# Nanobody variants against a DUF5655 domain

The target is a DUF5655 domain-containing protein from Bacillota: MDADVLRFFDKMPKALPLYEAFVNKLCSEFDDVTIKVQKTQISFSNTHDFAFVWLPIRKVKGRPDIYIVVSFGLDYQVKDSRIEEVTEPYPKRWTHHVIIQSDSEIDQQLMEWIKQAYSFSLTK

The starting nanobody, numbered sequentially along its chain: EVQLVESGGGLVQPGGSLRLSCAASGFTLSRYTQIGWVRRAPGKGEELVAYFLEFQSYTWYADSVKGRFTISADISKNTAYLQMNSLRVEDTAVYYCARLRDIDDDDYEVDWWGQGTLVTVSS

Backbone model:
Amino acid sequence: MDADVLRFFDKMPKALPLYEAFVNKLCSEFDDVTIKVQKTQISFSNTHDFAFVWLPIRKVKGRPDIYIVVSFGLDYQVKDSRIEEVTEPYPKRWTHHVIIQSDSEIDQQLMEWIKQAYSFSLTK
Amino acid sequence: EVQLVESGGGLVQPGGSLRLSCAASGFTLSRYTQIGWVRRAPGKGEELVAYFLEFQSYTWYADSVKGRFTISADISKNTAYLQMNSLRVEDTAVYYCARLRDIDDDDYEVDWWGQGTLVTVSS
């Protein structure tokens, strides 16, 4: 286990298994991914960043006690109830945020969105 | 077009206060935007002063300003702020609002720079 990852999850260690399940799935599907552990996020990149993991460190009403947020960027807006928030950090680029509170939510639908983000990142 | 426009700089005496504002346009500040302030003084290079991430209610401050500066944001106004109290001569610098990425301790990349606003602290 990377020491930087352990430090990132120090404030919510019970979320670490969710992160590990996501990374294992992501690395099984893509060979060429750079992972950077940063202060507020963990980024996943090929030529550019295509996905992120965020750790909540305080409770928000209506959200689970233990979860991570997986974010990914696309050139279109996904219309799906799983999308907690969509932002447009640049014109015609949308970052989608999905709450993950169990291993079962790291499913084919999520990984298809990640695959699209990976492909979009190669062409941006 | 993405823009960050600072205001509120000026001349102030040591021990005084200033409040810097940073109005964002061309994008919306969100709970996941990492926004901060970087300063440059002659002969000292650049220093990340503070940054804020609303999602985590996380604030970070350089040791040189801890206890004196407070960063905040009002997402409804698409604006970030830096309250600077107990100012010292060594705080003299051009202050830039910045949208940040790849932050790792005091190592950071700037996604977008503001125009900068001059703060001068002198008698």

All structures and binding effects here, however plausible, are computed rather than measured.

## CDR1 and CDR2 beside the target's charged residues

Round 1. Does changing binder arginine 31 to histidine improve binding?

Prediction: No, it is about the same. Arginine forms a salt bridge with target Glu85 but lies near the positive target Arg63. Histidine hydrogen bonds to Glu85 instead, so lost attraction may offset relieved repulsion. The start remains the incumbent, the best design so far.

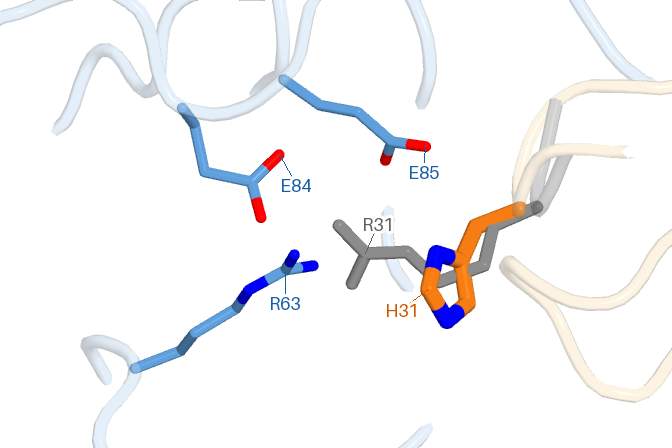
Arginine 31 (gray) to histidine (orange), with target Arg63, Glu84 and Glu85 in blue. These views use one predicted model apiece and draw its polar contacts as dashes; the discussion ignores those that don't recur across predictions.

Round 2. What does serine 57 to glycine do to the binder's affinity?

Prediction: Nothing meaningful, and the incumbent stays. Serine's hydrogen bond to target Arg58 gives way to a glancing contact, suggesting that the bond adds little.

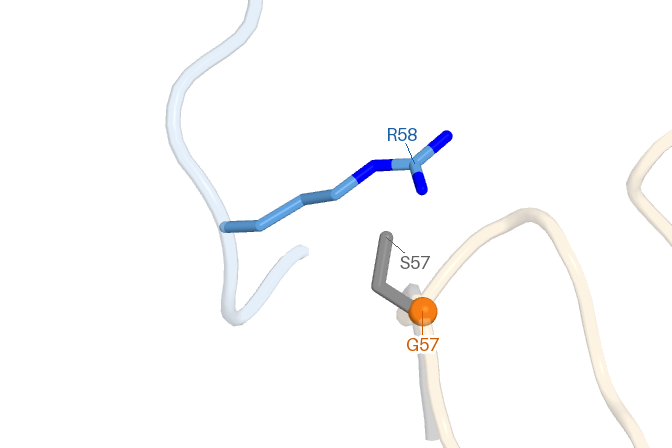
Serine 57 to glycine, beside target Arg58.

Round 3. Weaker or stronger: the binder with arginine 31 to glutamine?

Prediction: Stronger, and the edit is carried forward. Neutral glutamine hydrogen bonds to target Glu85 without repelling target Arg63. Histidine offers that too, so glutamine's shape or flexibility may matter. Elsewhere, binder Asp104 replaces Ile103 in bonding to the backbone of target Lys39.

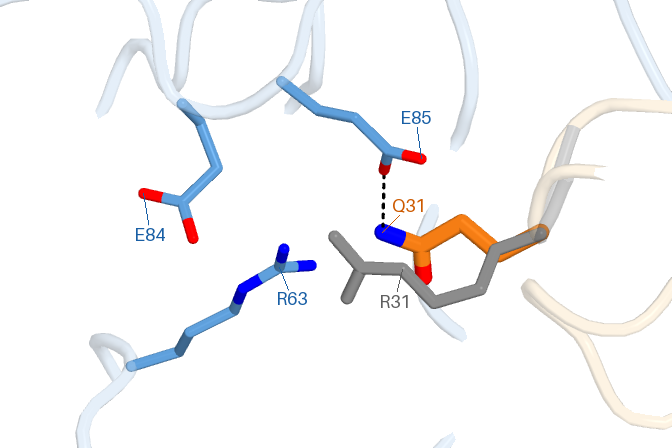
Arginine 31 to glutamine, near target Arg63 and Glu85.

## Around the target's hydrophobic patch

Round 4. Is phenylalanine 55 to threonine an improvement for the binder?

Prediction: No, a large regression. Phenylalanine lies against target Trp54, Leu55, Pro56 and Val69, whereas the variant cannot be placed reliably. A small, polar side chain probably covers this greasy surface poorly.

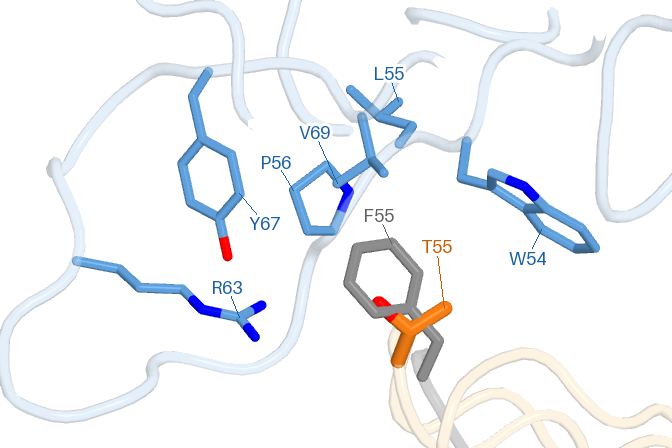
Phenylalanine 55 to threonine, with target Trp54, Leu55, Pro56 and Val69.

Round 5. What do glutamine 56 to valine and aspartate 102 to glutamate do to the binder's affinity?

Prediction: They lower it sharply, leaving no dependable complex. Gln56 hydrogen bonds to the target backbone at Thr40 and Leu55, which valine's side chain cannot do. Asp102 pairs with target Lys36, and glutamate keeps the charge but lengthens the reach. Either edit could be responsible.

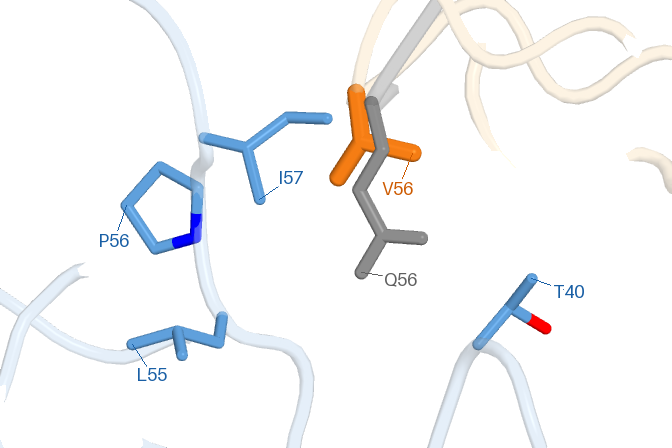
Glutamine 56 to valine, near target Thr40, Leu55 and Ile57.

Round 6. Weaker or stronger: the binder with glutamine 31 to tyrosine?

Prediction: Much weaker. The hydrogen bond to target Glu85 disappears, and tyrosine only grazes that residue. Its rigid ring may be unable to place a polar group where glutamine does.

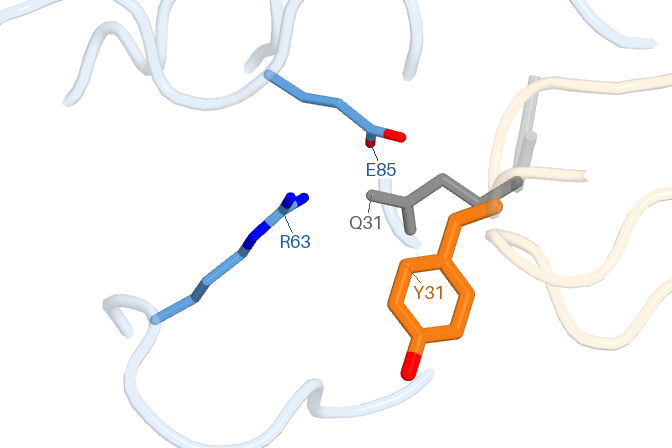
Glutamine 31 to tyrosine, with target Arg63 and Glu85.

Round 7. Does the binder improve with leucine 53 to tyrosine and glutamine 56 to valine?

Prediction: No, it is far worse, and its placement is uncertain. Leu53 nestles against target Thr40 and Trp54, where tyrosine may be too bulky. Valine again removes Gln56's hydrogen-bonding group, but it is never tested alone.

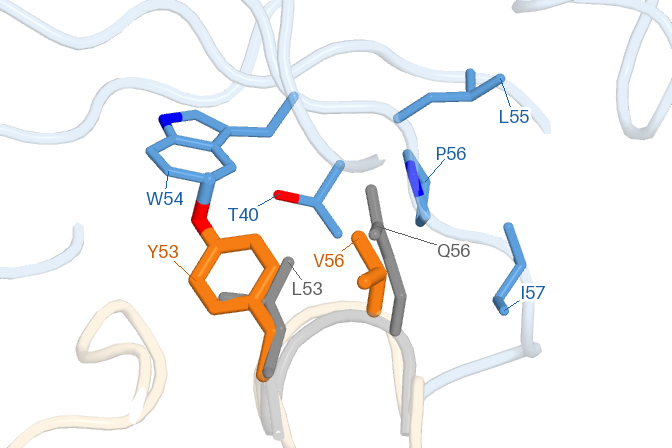
Leucine 53 to tyrosine and glutamine 56 to valine, near target Thr40, Trp54 and Leu55.

Round 8. How do phenylalanine 55 to isoleucine and tyrosine 58 to leucine affect the binder's affinity?

Prediction: They raise it, and both enter the incumbent. Ile55 keeps phenylalanine's contact with target Trp54 and Pro56 and adds backbone hydrogen bonds to target Ile57 and Arg58. Binder Glu54 gains a salt bridge to that arginine, while Leu58 largely gives up tyrosine's packing against target Lys39 and Thr40. Smaller, nonpolar side chains may let CDR2 settle closer, though neither edit can take sole credit.

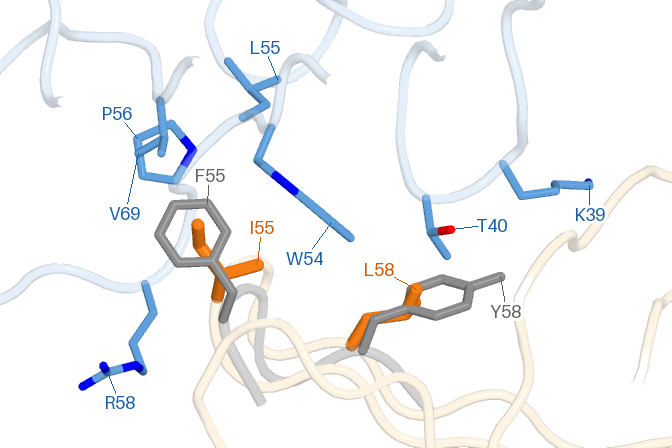
Phenylalanine 55 to isoleucine and tyrosine 58 to leucine, with target Thr40, Trp54, Pro56 and Arg58.

Round 9. Weaker or stronger: the binder with tyrosine 32 to phenylalanine, glutamine 56 to arginine and aspartate 104 to tyrosine?

Prediction: Stronger, and all three are kept. Phe32 preserves the ring's contacts with target Trp54, Val69 and His97. Arg56 exchanges a hydrogen bond to the target backbone at Thr40 for one at Phe8, lying along target Phe8, Thr40 and Leu55. Tyr104 trades a salt bridge with target Lys36 for packing against target Gln38. Broader coverage may explain the joint gain.

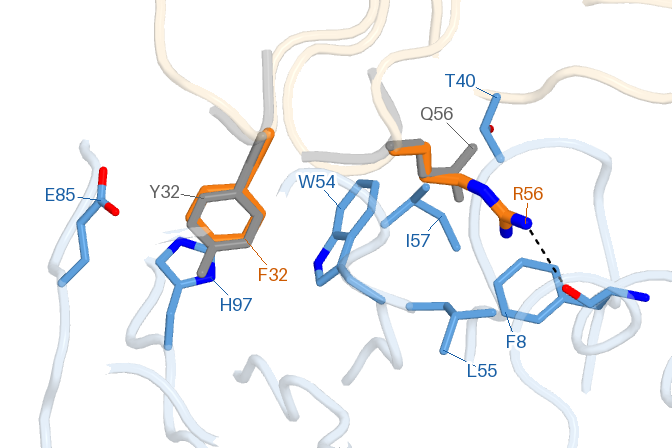
Tyrosine 32 to phenylalanine and glutamine 56 to arginine, with target Phe8, Thr40, Trp54 and His97.

Round 10. Do phenylalanine 32 to threonine and isoleucine 55 to tryptophan improve the binder?

Prediction: No, they set it far back, and no credible bound arrangement emerges. Both incumbent residues touch target Trp54. Threonine may leave a gap there, while tryptophan may crowd the neighboring backbone bonds.

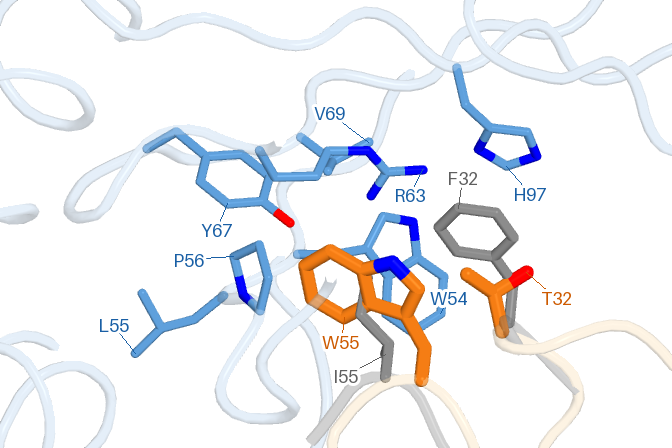
Phenylalanine 32 to threonine and isoleucine 55 to tryptophan, overlaid on the incumbent's pose near target Trp54, Pro56 and Val69.

Round 11. What do glutamine 31 to glycine and serine 57 to methionine do to the binder's affinity?

Prediction: They lower it greatly, leaving the binding geometry unresolved. Glycine removes the side chain that bonds to target Glu85 and may loosen CDR1. Methionine adds bulk where serine rests against target Arg58.

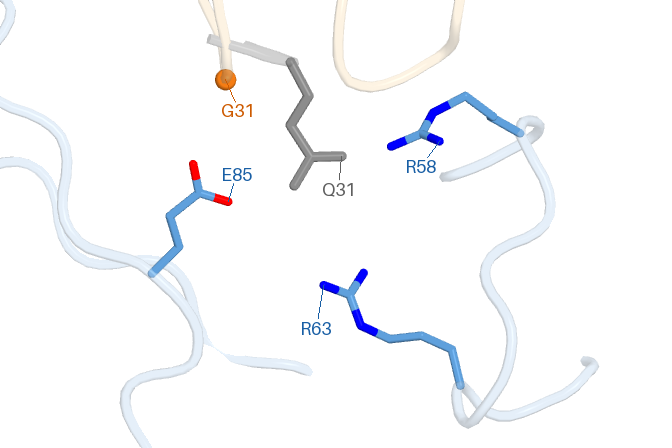
Glutamine 31 to glycine, overlaid on the incumbent's pose near target Arg58, Arg63 and Glu85.

## CDR3 and the neighboring hydrophobic contacts

Round 12. Weaker or stronger: the binder with phenylalanine 32 to leucine and isoleucine 103 to glutamate?

Prediction: Much weaker, with no trustworthy fit. Leucine lacks the flat ring that meets target Trp54, Val69 and His97. Glutamate could attract target Lys39, but may sacrifice isoleucine's packing along that lysine.

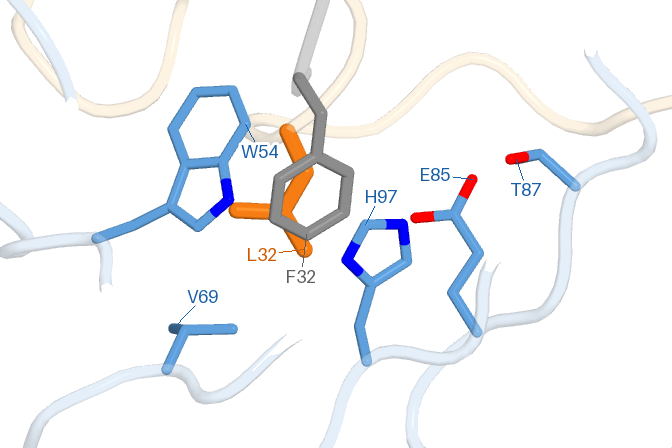
Phenylalanine 32 to leucine, with target Trp54, Val69 and His97.

Round 13. Does changing binder isoleucine 103 to tyrosine improve binding?

Prediction: No, it is a large regression. Tyrosine still touches target Lys39, but the backbone hydrogen bonds to target Gln38 and Lys39 vanish, and binder Arg56 loses target Phe8. The larger ring probably displaces the loop.

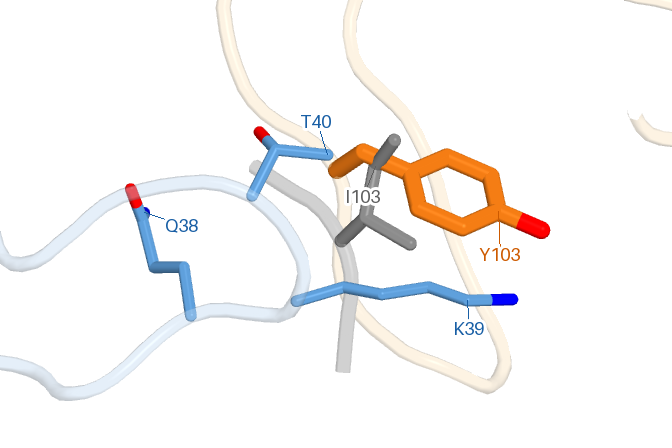
Isoleucine 103 to tyrosine, beside target Gln38, Lys39 and Thr40.

Round 14. What happens to the binder's affinity with leucine 53 to lysine, arginine 101 to asparagine and tyrosine 104 to glutamine?

Prediction: It falls steeply, and the new contacts cannot be assigned. Burying a charge where Leu53 meets target Thr40 and Trp54 is a plausible cost. However, Arg101's backbone bond to target Gln41 and Tyr104's packing against target Gln38 may also suffer.

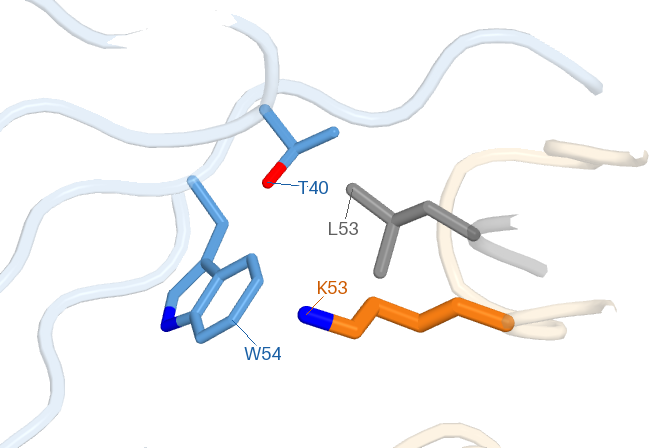
Leucine 53 to lysine, near target Thr40 and Trp54.

Round 15. Weaker or stronger: the binder with phenylalanine 32 to serine and isoleucine 55 to leucine?

Prediction: Far weaker, without a well-defined complex. Serine removes the ring from target Trp54, Val69 and His97. Leucine only shifts the branching beside target Trp54 and Pro56, which looks milder, but the effects are not separated.

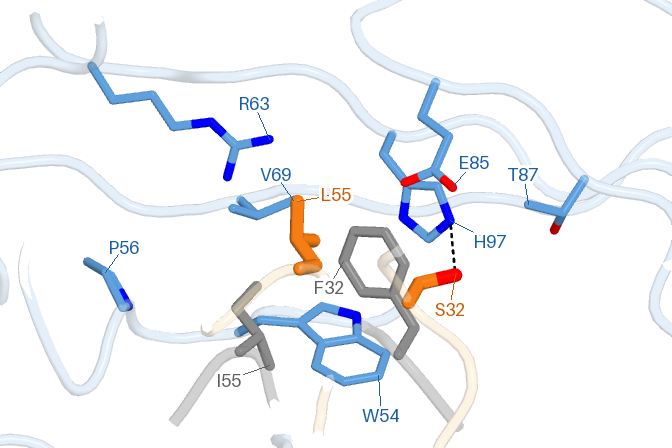
Phenylalanine 32 to serine and isoleucine 55 to leucine, with target Trp54, Pro56, Val69 and His97.

Round 16. Is aspartate 111 to phenylalanine an improvement for the binder?

Prediction: No, it is much worse. Both side chains touch target Tyr90, but only aspartate hydrogen bonds to it. Binder Asp102 also loses its salt bridge to target Lys36. Packing apparently cannot replace these polar links.

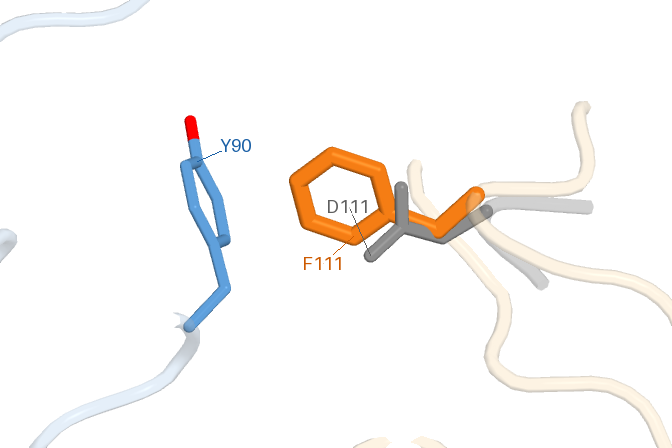
Aspartate 111 to phenylalanine, beside target Tyr90.

## The whole interface

The best design comes from round 9 and is predicted to bind far better than the start: EVQLVESGGGLVQPGGSLRLSCAASGFTLSQFTQIGWVRRAPGKGEELVAYFLEIRSLTWYADSVKGRFTISADISKNTAYLQMNSLRVEDTAVYYCARLRDIYDDDYEVDWWGQGTLVTVSS

Its new residues are Gln31, Phe32, Ile55, Arg56, Leu58 and Tyr104.

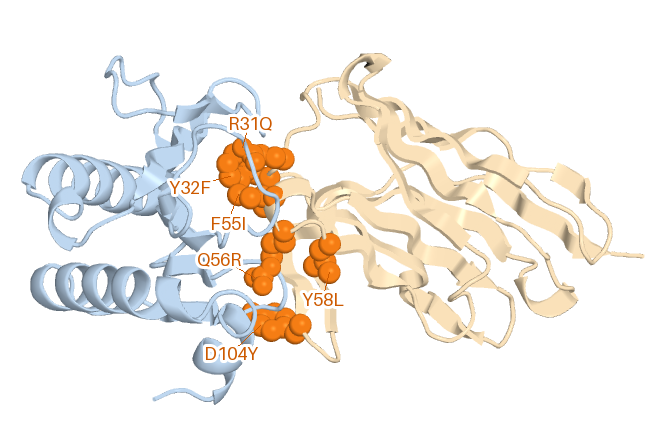
The final complex, with the target pale blue, the binder pale orange and side chains that differ from the start as orange spheres.

The predictions favor nonpolar cover around target Trp54: an aromatic ring at binder position 32, leucine at 53 and isoleucine at 55, whose backbone also bonds to the target. Around this center they favor glutamine at 31 for target Glu85, arginine at 56 reaching target Phe8, isoleucine at 103 along target Gln38 and Lys39, and aspartate at 111 for target Tyr90. The choices at 32, 53 and 56, and isoleucine over phenylalanine at 55, rest on combined edits and are less certain.

The predictions disfavor small polar or charged side chains on the hydrophobic patch, and bulky rings at binder positions 31, 103 and 111, where they cost hydrogen bonds.